Mutating a minibinder against Activator of Hsp90 ATPase homolog 1-like protein

A methionine, lying just before a tryptophan on a strand of the target, marked the middle of this site. The target was Activator of Hsp90 ATPase homolog 1-like protein, possibly a single domain of it, and the binder was an 81-residue miniprotein. All structures and binding effects here are model predictions, and experiments might show otherwise.

Target sequence: MPRFVPLSDRDGPAGSARMWINPEHIVSLVPKVHRDGTHHILQVEIKLVGTPAFDARLGQFNSGADADTRWEEFLRDLGREPPAEP

Starting binder: HRFERVRVRVIRRGDRVIIIIDARFGRYRVTFILDVREGTVTVTIVNRRTGAELSLMFRADDGSLRRALRAAIRFIRRNLR

Predicted complex (target, then binder):
């Protein structure tokens, strides 16, 4: 059975369905953070094998640092570590 | 695009019920696997032009299979144009 990782927008409506992806099917990931008033919205453009790319929202945060933390968590969930830097 | 050539199968193994829905959606073959016990919809998408195959899973926060299937269908309609 493949290991699925959620694409969760935890700020979505109650009872919403979430999509899980198989990390082995990922071709590319492009993160984007943009401002909406005082909030930072983290999105990711995801390319899976055989389909067009699509966008998923990973969350809304009060700071860019919080968005960065969510991005690193997402990469760890996928089994992809950020580069080790001092 | 529209879902075409829809075929439905039901598999019972003990107290577990699996509903399998096969359909064509444009250049894709889409298979929905509904696990009634777990409340999950797993979707296998085959791009028949390239042969590429992927799987996705959908689950509602409240465990509703109907909401999960609806989300899977919406994803396909929105993104497999």
């Amino acid at each position: 059975m493949p290991r699925f990782v959620p694409l969760s927008d935890r700020d979505g409506p109650a009872g919403s369905a979430r999509m899980w992806i198989n990390p082995e099917h990922i071709v590319s990931l492009v993160p984007k953070v943009h401002r909406d008033g005082t909030h930072h919205i983290l999105q990711v453009e995801i390319k899976l094998v055989g389909t067009p790319a699509f966008d998923a929202r990973l969350g809304q945060f009060n700071s860019g640092a919080d968005a960065d933390t969510r991005w690193e968590e997402f990469l760890r969930d996928l089994g992809r570590e950020p580069p080790a830097e001092p | 695009h529209r879902f075409e050539r829809v075929r439905v199968r039901v598999i019972r193994r003990g107290d577990r019920v699996i509903i399998i829905i096969d359909a064509r959606f444009g250049r894709y073959r889409v298979t929905f696997i509904l696990d009634v016990r777990e409340g999950t919809v797993t979707v296998t998408i085959v791009n028949r032009r390239t042969g590429a195959e992927l799987s996705l899973m959908f689950r509602a926060d409240d465990g509703s299979l109907r909401r999960a299937l609806r989300a899977a269908i919406r994803f396909i309609r929105r993104n497999l144009r």

The binder's fifth strand ran alongside the target, with backbone hydrogen bonds from binder Ser55, Met57, Arg59 and Asp61 to target His25, Trp20, Arg18 and Ser16, respectively. That central methionine, target Met19, touched binder Leu56, Phe58 and the helix residue Phe75. Each trial mutated the incumbent, the best binder so far, and was compared with it.

The predicted consequence of p.Phe58Arg/p.Ala60Asn was greatly weakened binding. Binder Phe58 had rested against target Met19 and binder Ala60 against target Ala17, but the variant had no reliable placement. Putting polar groups into two neighboring nonpolar contacts probably disrupted the strand's fit.

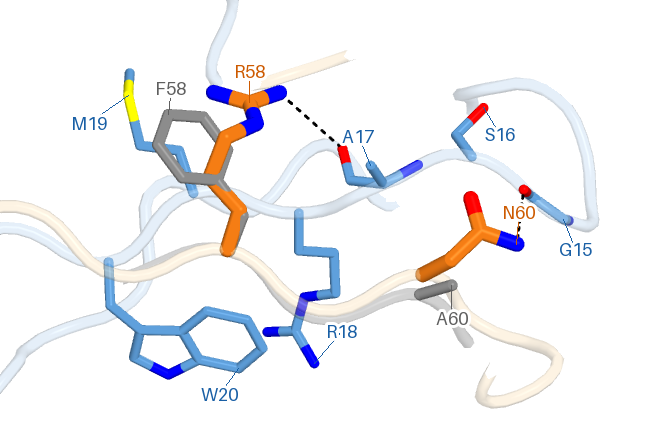
Binder p.Phe58Arg/p.Ala60Asn near target Ala17 and Met19, with old side chains gray, new ones orange and target residues blue. Here and below, any dashes link polar atoms that lie close in one sampled model; the discussion ignores those that don't recur across predictions.

The sequence containing p.Phe58Leu/p.Leu80Phe was predicted to bind more loosely. Binder Leu58 reached target Ala17 as well as Met19, and the loop residue Phe80 kept leucine's contact with target Thr51. However, binder Asn47 lost its hydrogen bond and packing with target Gly50, and binder Ala60 left Ala17. Preserving nonpolar character was apparently not enough.

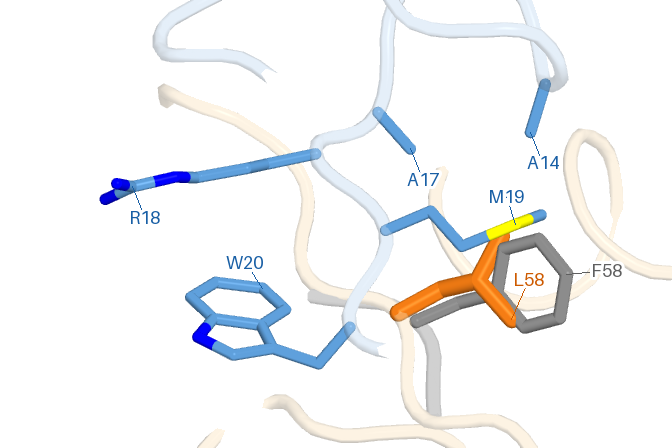
Binder p.Phe58Leu with target Ala17, Arg18 and Met19.

Consider p.Leu56Val/p.Ala71Ile, which worsened predicted binding. The shorter binder Val56 kept target Met19 but lost Ile21. In the helix, Ile71 met target Arg18, whereas alanine had only grazed Ala17. Binder Thr42 gained target Phe4, but the Gly50 and Ala17 contacts of binder Asn47 and Ala60 disappeared, suggesting a shifted fit.

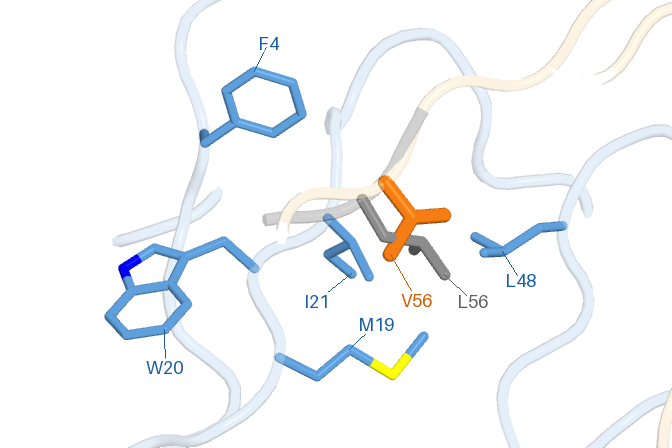
Binder p.Leu56Val with target Met19, Ile21 and Leu48.

For p.Glu53Trp/p.Leu56Tyr, the computed consequence was much weaker binding. Binder Glu53 had only brushed target His25 and Val49, while Leu56 had lain against target Met19 and Ile21. No dependable complex emerged. Tyrosine's bulk and hydroxyl may have suited that nonpolar patch poorly, although the tryptophan could also have interfered.

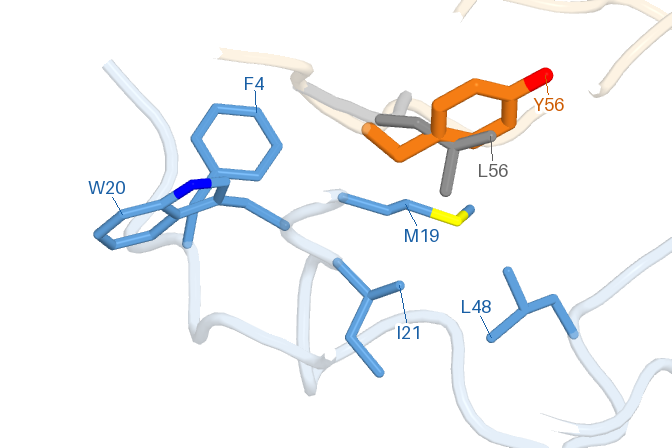
Binder p.Leu56Tyr with target Met19, Ile21 and Leu48.

The sequence containing p.Ala60Leu/p.Asp61Glu bound more loosely in the model. Binder Leu60 contacted target Arg18 instead of Ala17. Glu61, in the following loop, hydrogen-bonded to the backbone of target Gly15 but gave up aspartate's backbone bond to Ser16 and salt bridge with Arg18. Binder Asn47 also lost target Gly50. The longer side chains may have displaced this end of the strand.

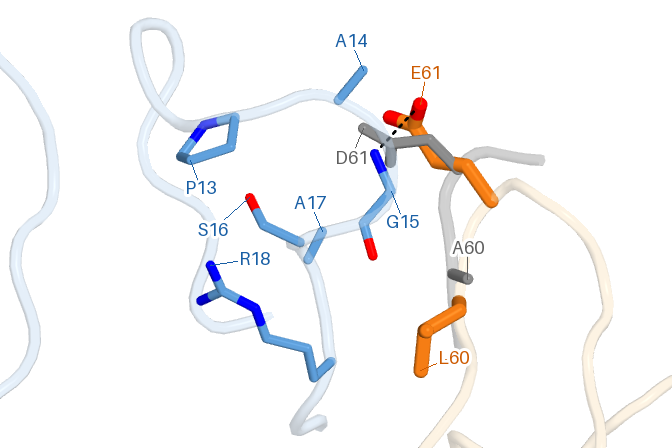
Binder p.Ala60Leu/p.Asp61Glu with target Gly15, Ser16, Ala17 and Arg18.

Next came p.Asp62Leu/p.Ala68Ser, which sharply worsened predicted binding. Binder Asp62, in a loop, had skimmed target Gly15, and binder Ala68, in the helix, had skimmed target Ala17. Neither replacement held a steady contact. Such marginal losses did not explain so large a drop.

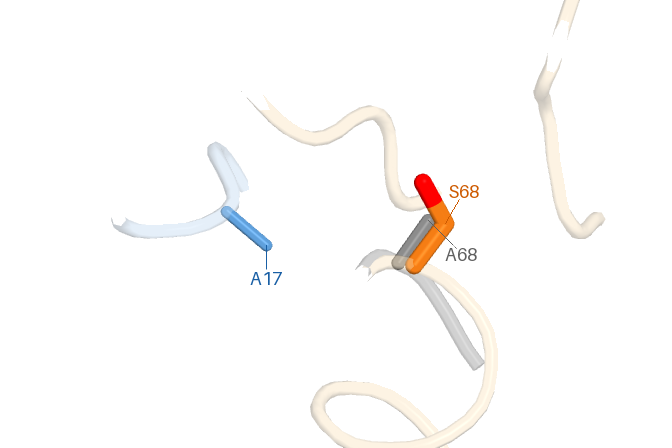
Binder p.Ala68Ser beside target Ala17.

The modelled consequence of p.Glu53Leu/p.Ala68Arg was severely weakened binding. Both binder positions had been peripheral, 53 near target His25 and Val49 and 68 near target Ala17, yet the variant found no convincing placement. Two poor results involving Ala68 hinted that alanine suited this helix position, though neither isolated it.

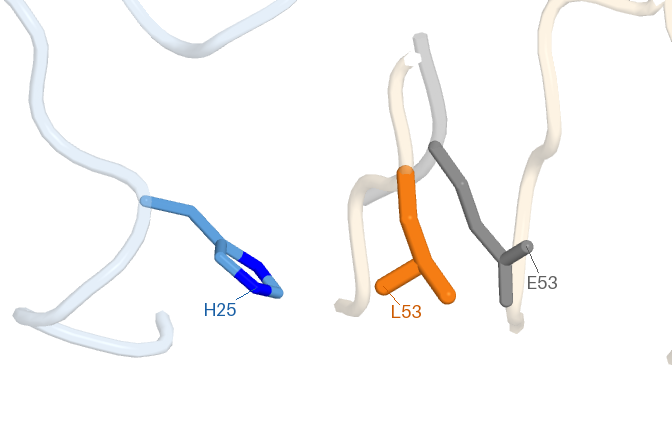
Binder p.Glu53Leu beside target His25.

The sequence containing p.Leu54Trp/p.Ser55Leu was expected to bind far more loosely. Binder Leu54 had fitted among target His25, Leu48 and Thr51, while Ser55 had touched target Phe4 and made a backbone bond with His25. The variant could not be placed reliably, plausibly because two larger side chains crowded this stretch.

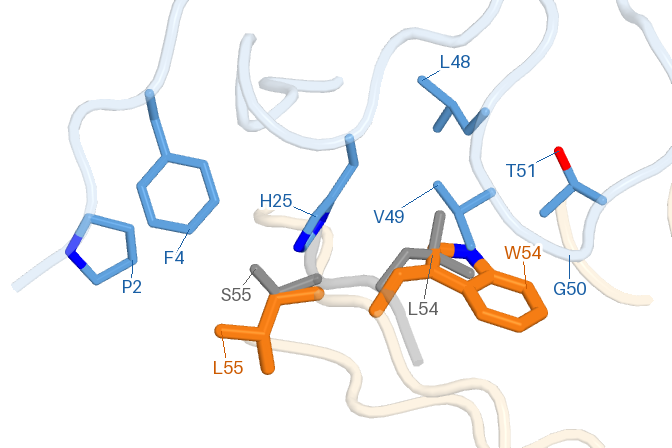
Binder p.Leu54Trp/p.Ser55Leu with target Phe4, His25, Leu48 and Thr51.

Consider p.Asn47Glu/p.Leu56Val, which made predicted binding much worse. Binder Asn47, on the fourth strand, had hydrogen-bonded to the backbone of target Gly50, and Leu56 had touched target Met19 and Ile21. No credible complex remained. Val56 had allowed one earlier, so suspicion fell on glutamate, which lacks asparagine's side-chain hydrogen-bond donor.

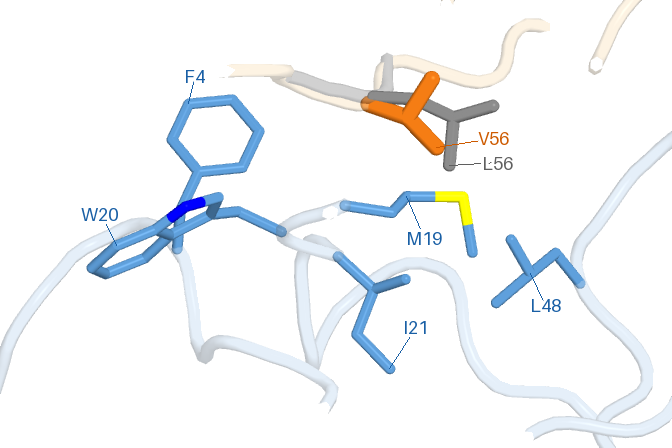
Binder p.Leu56Val with target Met19, Trp20 and Ile21.

The predicted consequence of p.Ser55His/p.Phe75Glu was a steep loss of binding. Binder Ser55 had sat by target Phe4 and His25, and binder Phe75 had covered target Met19 and Phe54. The variant's position was uncertain. A charge against those two nonpolar residues was probably costly, and histidine may have added crowding.

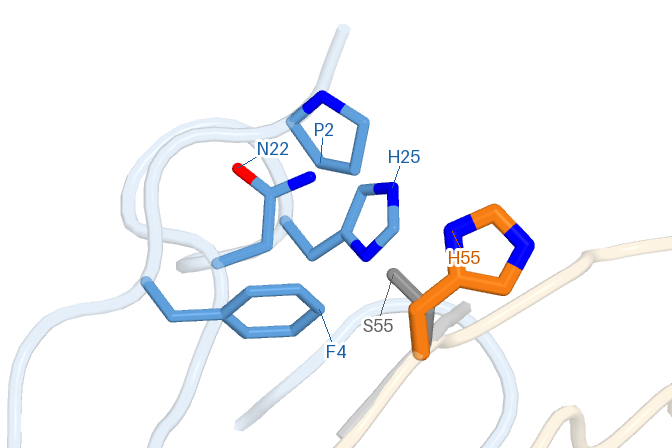
Binder p.Ser55His with target Phe4, Asn22 and His25.

The sequence containing p.Glu53Ser/p.Leu56Phe was computed to bind more loosely. Binder Ser53 stayed at the margin, and Phe56 retained target Met19 and Ile21. The only loss was packing between binder Asn47 and target Gly50. The ring thus fitted but reached nothing new, and the contacts explained little of the decline.

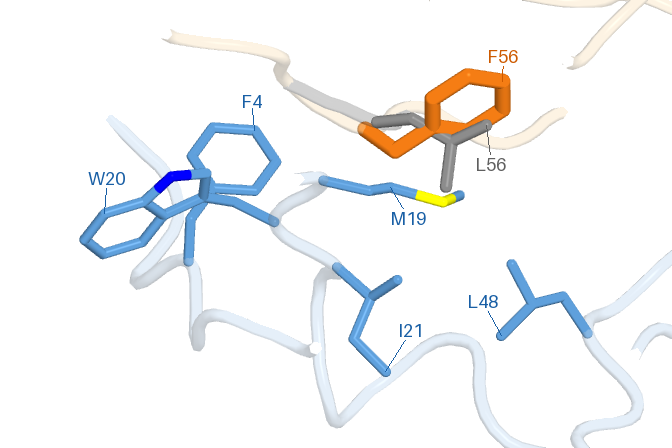
Binder p.Leu56Phe with target Met19, Ile21 and Leu48.

Then came p.Asp62Leu/p.Asn79Ser, which left predicted binding about the same. Binder Leu62 again made no steady contact. In the helix, Ser79 met target Thr51, whereas asparagine had grazed Pro52 and Phe54. Binder Thr42, Ser55 and Phe75 gained target Phe4, Asn22 and Thr51, respectively, while binder Asn47 lost target Gly50 and binder Leu54 lost Thr51. These shifts seemed to cancel. Leucine's tolerance here also pointed toward Ser68 as the earlier problem.

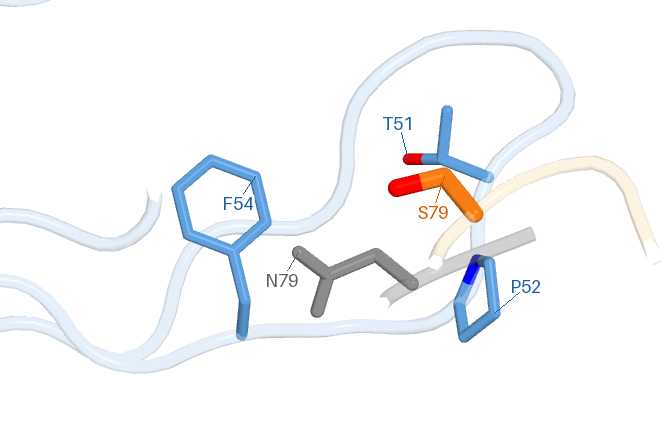
Binder p.Asn79Ser with target Thr51, Pro52 and Phe54.

The modelled consequence of p.Leu54Ile/p.Arg59Lys was strengthened binding. Binder Ile54 kept target His25, Leu48 and Thr51 and added Val49. Lys59 retained the backbone bond with target Arg18 but lost arginine's contact with Trp20. Binder Leu56 also lost target Met19, and binder Asp61 lost its salt bridge. Isoleucine favors strands and may have fitted the pocket better, but neither mutation was tested alone. Both were carried forward in the new incumbent.

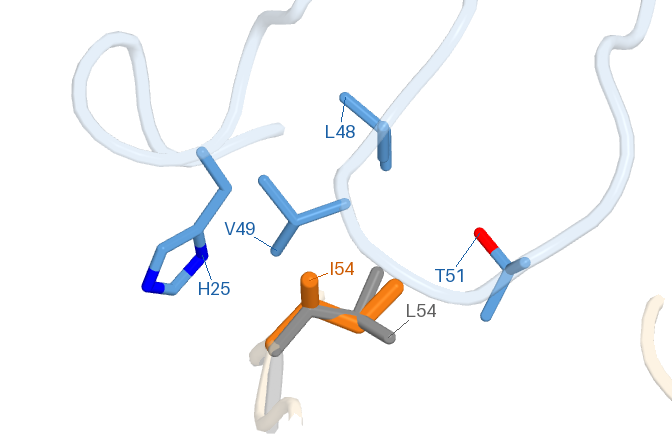
Binder p.Leu54Ile with target His25, Leu48, Val49 and Thr51.

The sequence containing p.Met57Glu/p.Ala60Ser was predicted to bind more loosely than that incumbent. Binder Glu57 kept target Phe4 and the backbone bond with Trp20, but no longer lay against the tryptophan. Binder Ser60 still touched target Ala17. Methionine's flexible, nonpolar chain probably suited the two aromatic rings better than a carboxylate did.

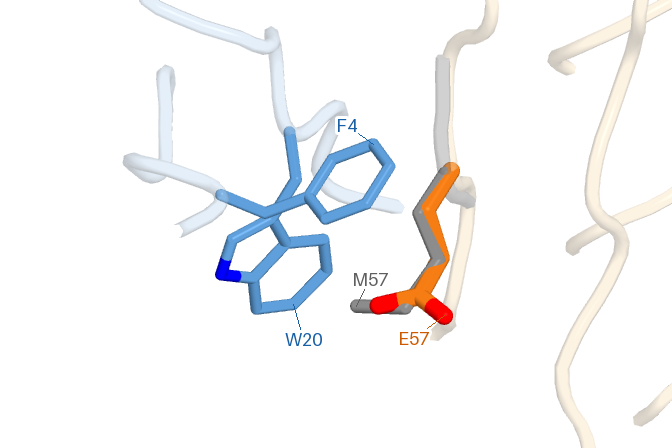
Binder p.Met57Glu with target Phe4 and Trp20.

Consider p.Leu56Ile/p.Phe58Trp, which improved predicted binding. Binder Leu56 had by then touched only target Ile21, and Ile56 exchanged this for Met19 and Leu48. Binder Trp58 maintained the Met19 contact with a broader ring. Together they may have enclosed the methionine more fully, though their contributions could not be separated. This variant became the incumbent.

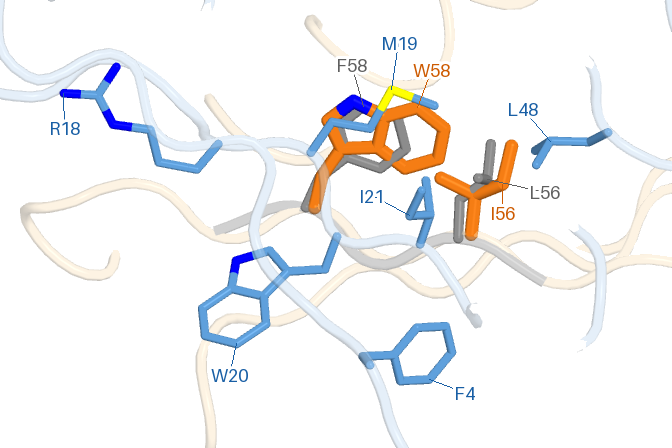
Binder p.Leu56Ile/p.Phe58Trp with target Met19, Ile21 and Leu48.

For p.Ile54Glu/p.Leu80Asp, the computed consequence was drastically weakened binding. Binder Ile54 had nestled among target His25, Leu48, Val49 and Thr51, with binder Leu80 also against Thr51. No trustworthy complex formed, probably because two acids were poor substitutes on this largely nonpolar surface.

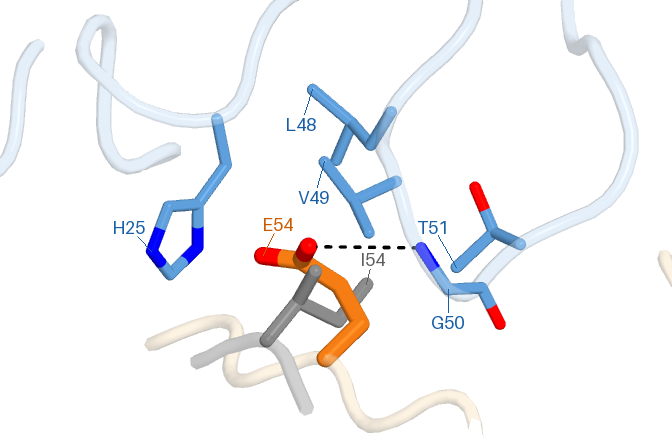
Binder p.Ile54Glu with target His25, Leu48, Val49 and Thr51.

The sequence containing p.Phe75Ile/p.Arg81Pro bound far more loosely in the model. Binder Phe75 had bridged target Met19 and Phe54, whereas the terminal Arg81 had only brushed target Pro52. The variant lacked a reliable placement. Since isoleucine is also nonpolar, the ring's reach may have mattered, although proline could have disturbed the chain end.

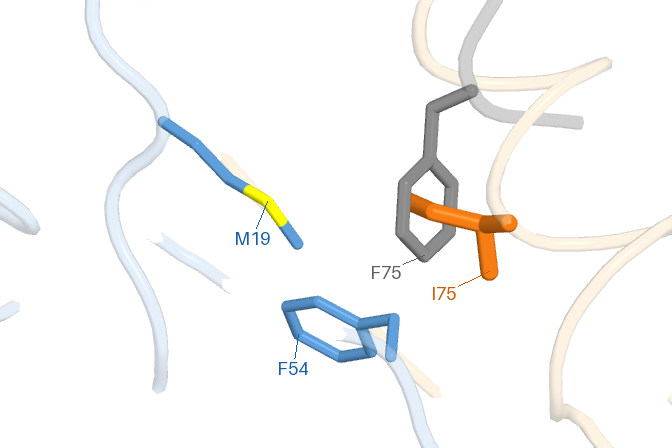
Binder p.Phe75Ile, laid onto the earlier design's pose, with target Met19 and Phe54.

Next was p.Glu53Ile/p.Arg81Met, which left predicted binding essentially unchanged. Binder Ile53 grazed target His25 just as glutamate had, and Met81 made no lasting contact where arginine had skimmed target Pro52. Neither charge appeared important, and the incumbent stayed.

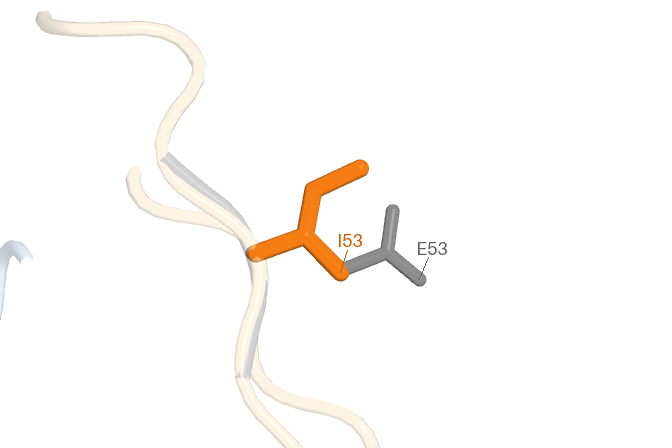
Binder p.Glu53Ile, with no target residue close enough to be drawn.

The predicted consequence of p.Asn47Asp/p.Met57Gly was much weaker binding. Binder Asp47 lost asparagine's hydrogen bond and only brushed target Gly50. Binder Gly57 kept the backbone bond with target Trp20 but had no side chain to meet Phe4 or Trp20, and binder Ser55 lost its bond with target His25. Lost aromatic packing and a more flexible strand probably both contributed.

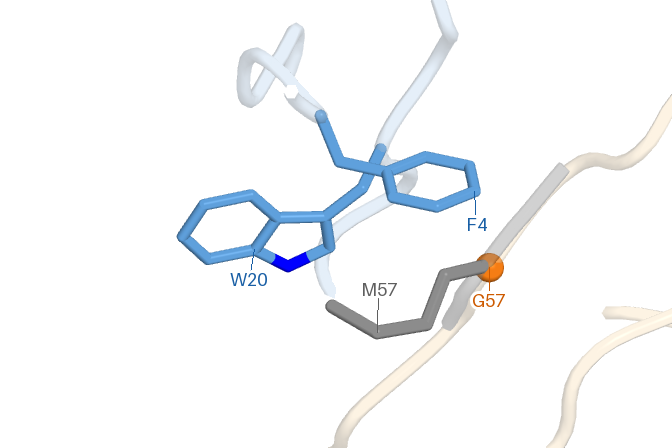
Binder p.Met57Gly with target Phe4 and Trp20.

The best design overall carried p.Leu54Ile/p.Leu56Ile/p.Phe58Trp/p.Arg59Lys. It was predicted to bind far better than the starting binder, with a confidently modelled interface that also placed binder Ala52 against target Val49.

Final binder: HRFERVRVRVIRRGDRVIIIIDARFGRYRVTFILDVREGTVTVTIVNRRTGAEISIMWKADDGSLRRALRAAIRFIRRNLR

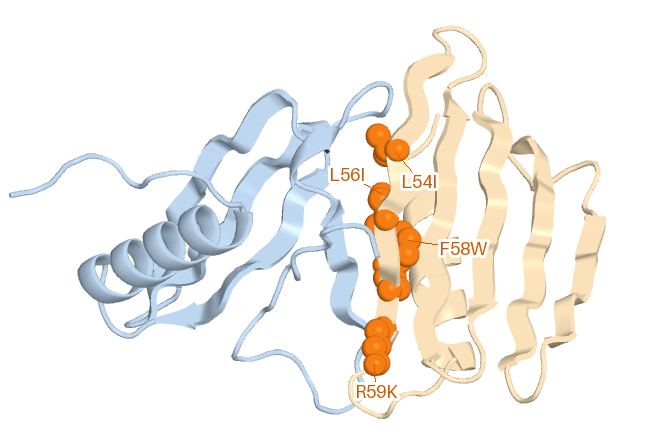
The whole final complex, with the target pale blue, the binder pale orange and side chains differing from the start as orange spheres.

The predictions favored a binder strand held by backbone bonds to target Ser16, Arg18, Trp20 and His25, with closely fitted nonpolar side chains along it. The preferred set was isoleucine at binder 54 for the pocket around target Leu48 and Val49, isoleucine at 56 and tryptophan at 58 against target Met19, and methionine at 57 against target Phe4 and Trp20. Binder Phe75 supplied a ring spanning target Met19 and Phe54, and binder Leu80 covered target Thr51. The models also favored keeping small residues at binder 55, 60 and 68, and asparagine at 47 for target Gly50. Binder 53, 62 and 81 tolerated some change, and the salt bridge to target Arg18 appeared dispensable.

The predictions disfavored charges at binder 54, 57, 58, 75 and 80, acids at 47, glycine at 57, and aromatic bulk at 54 through 56. Because every trial paired two mutations, these preferences remain inferences about individual positions.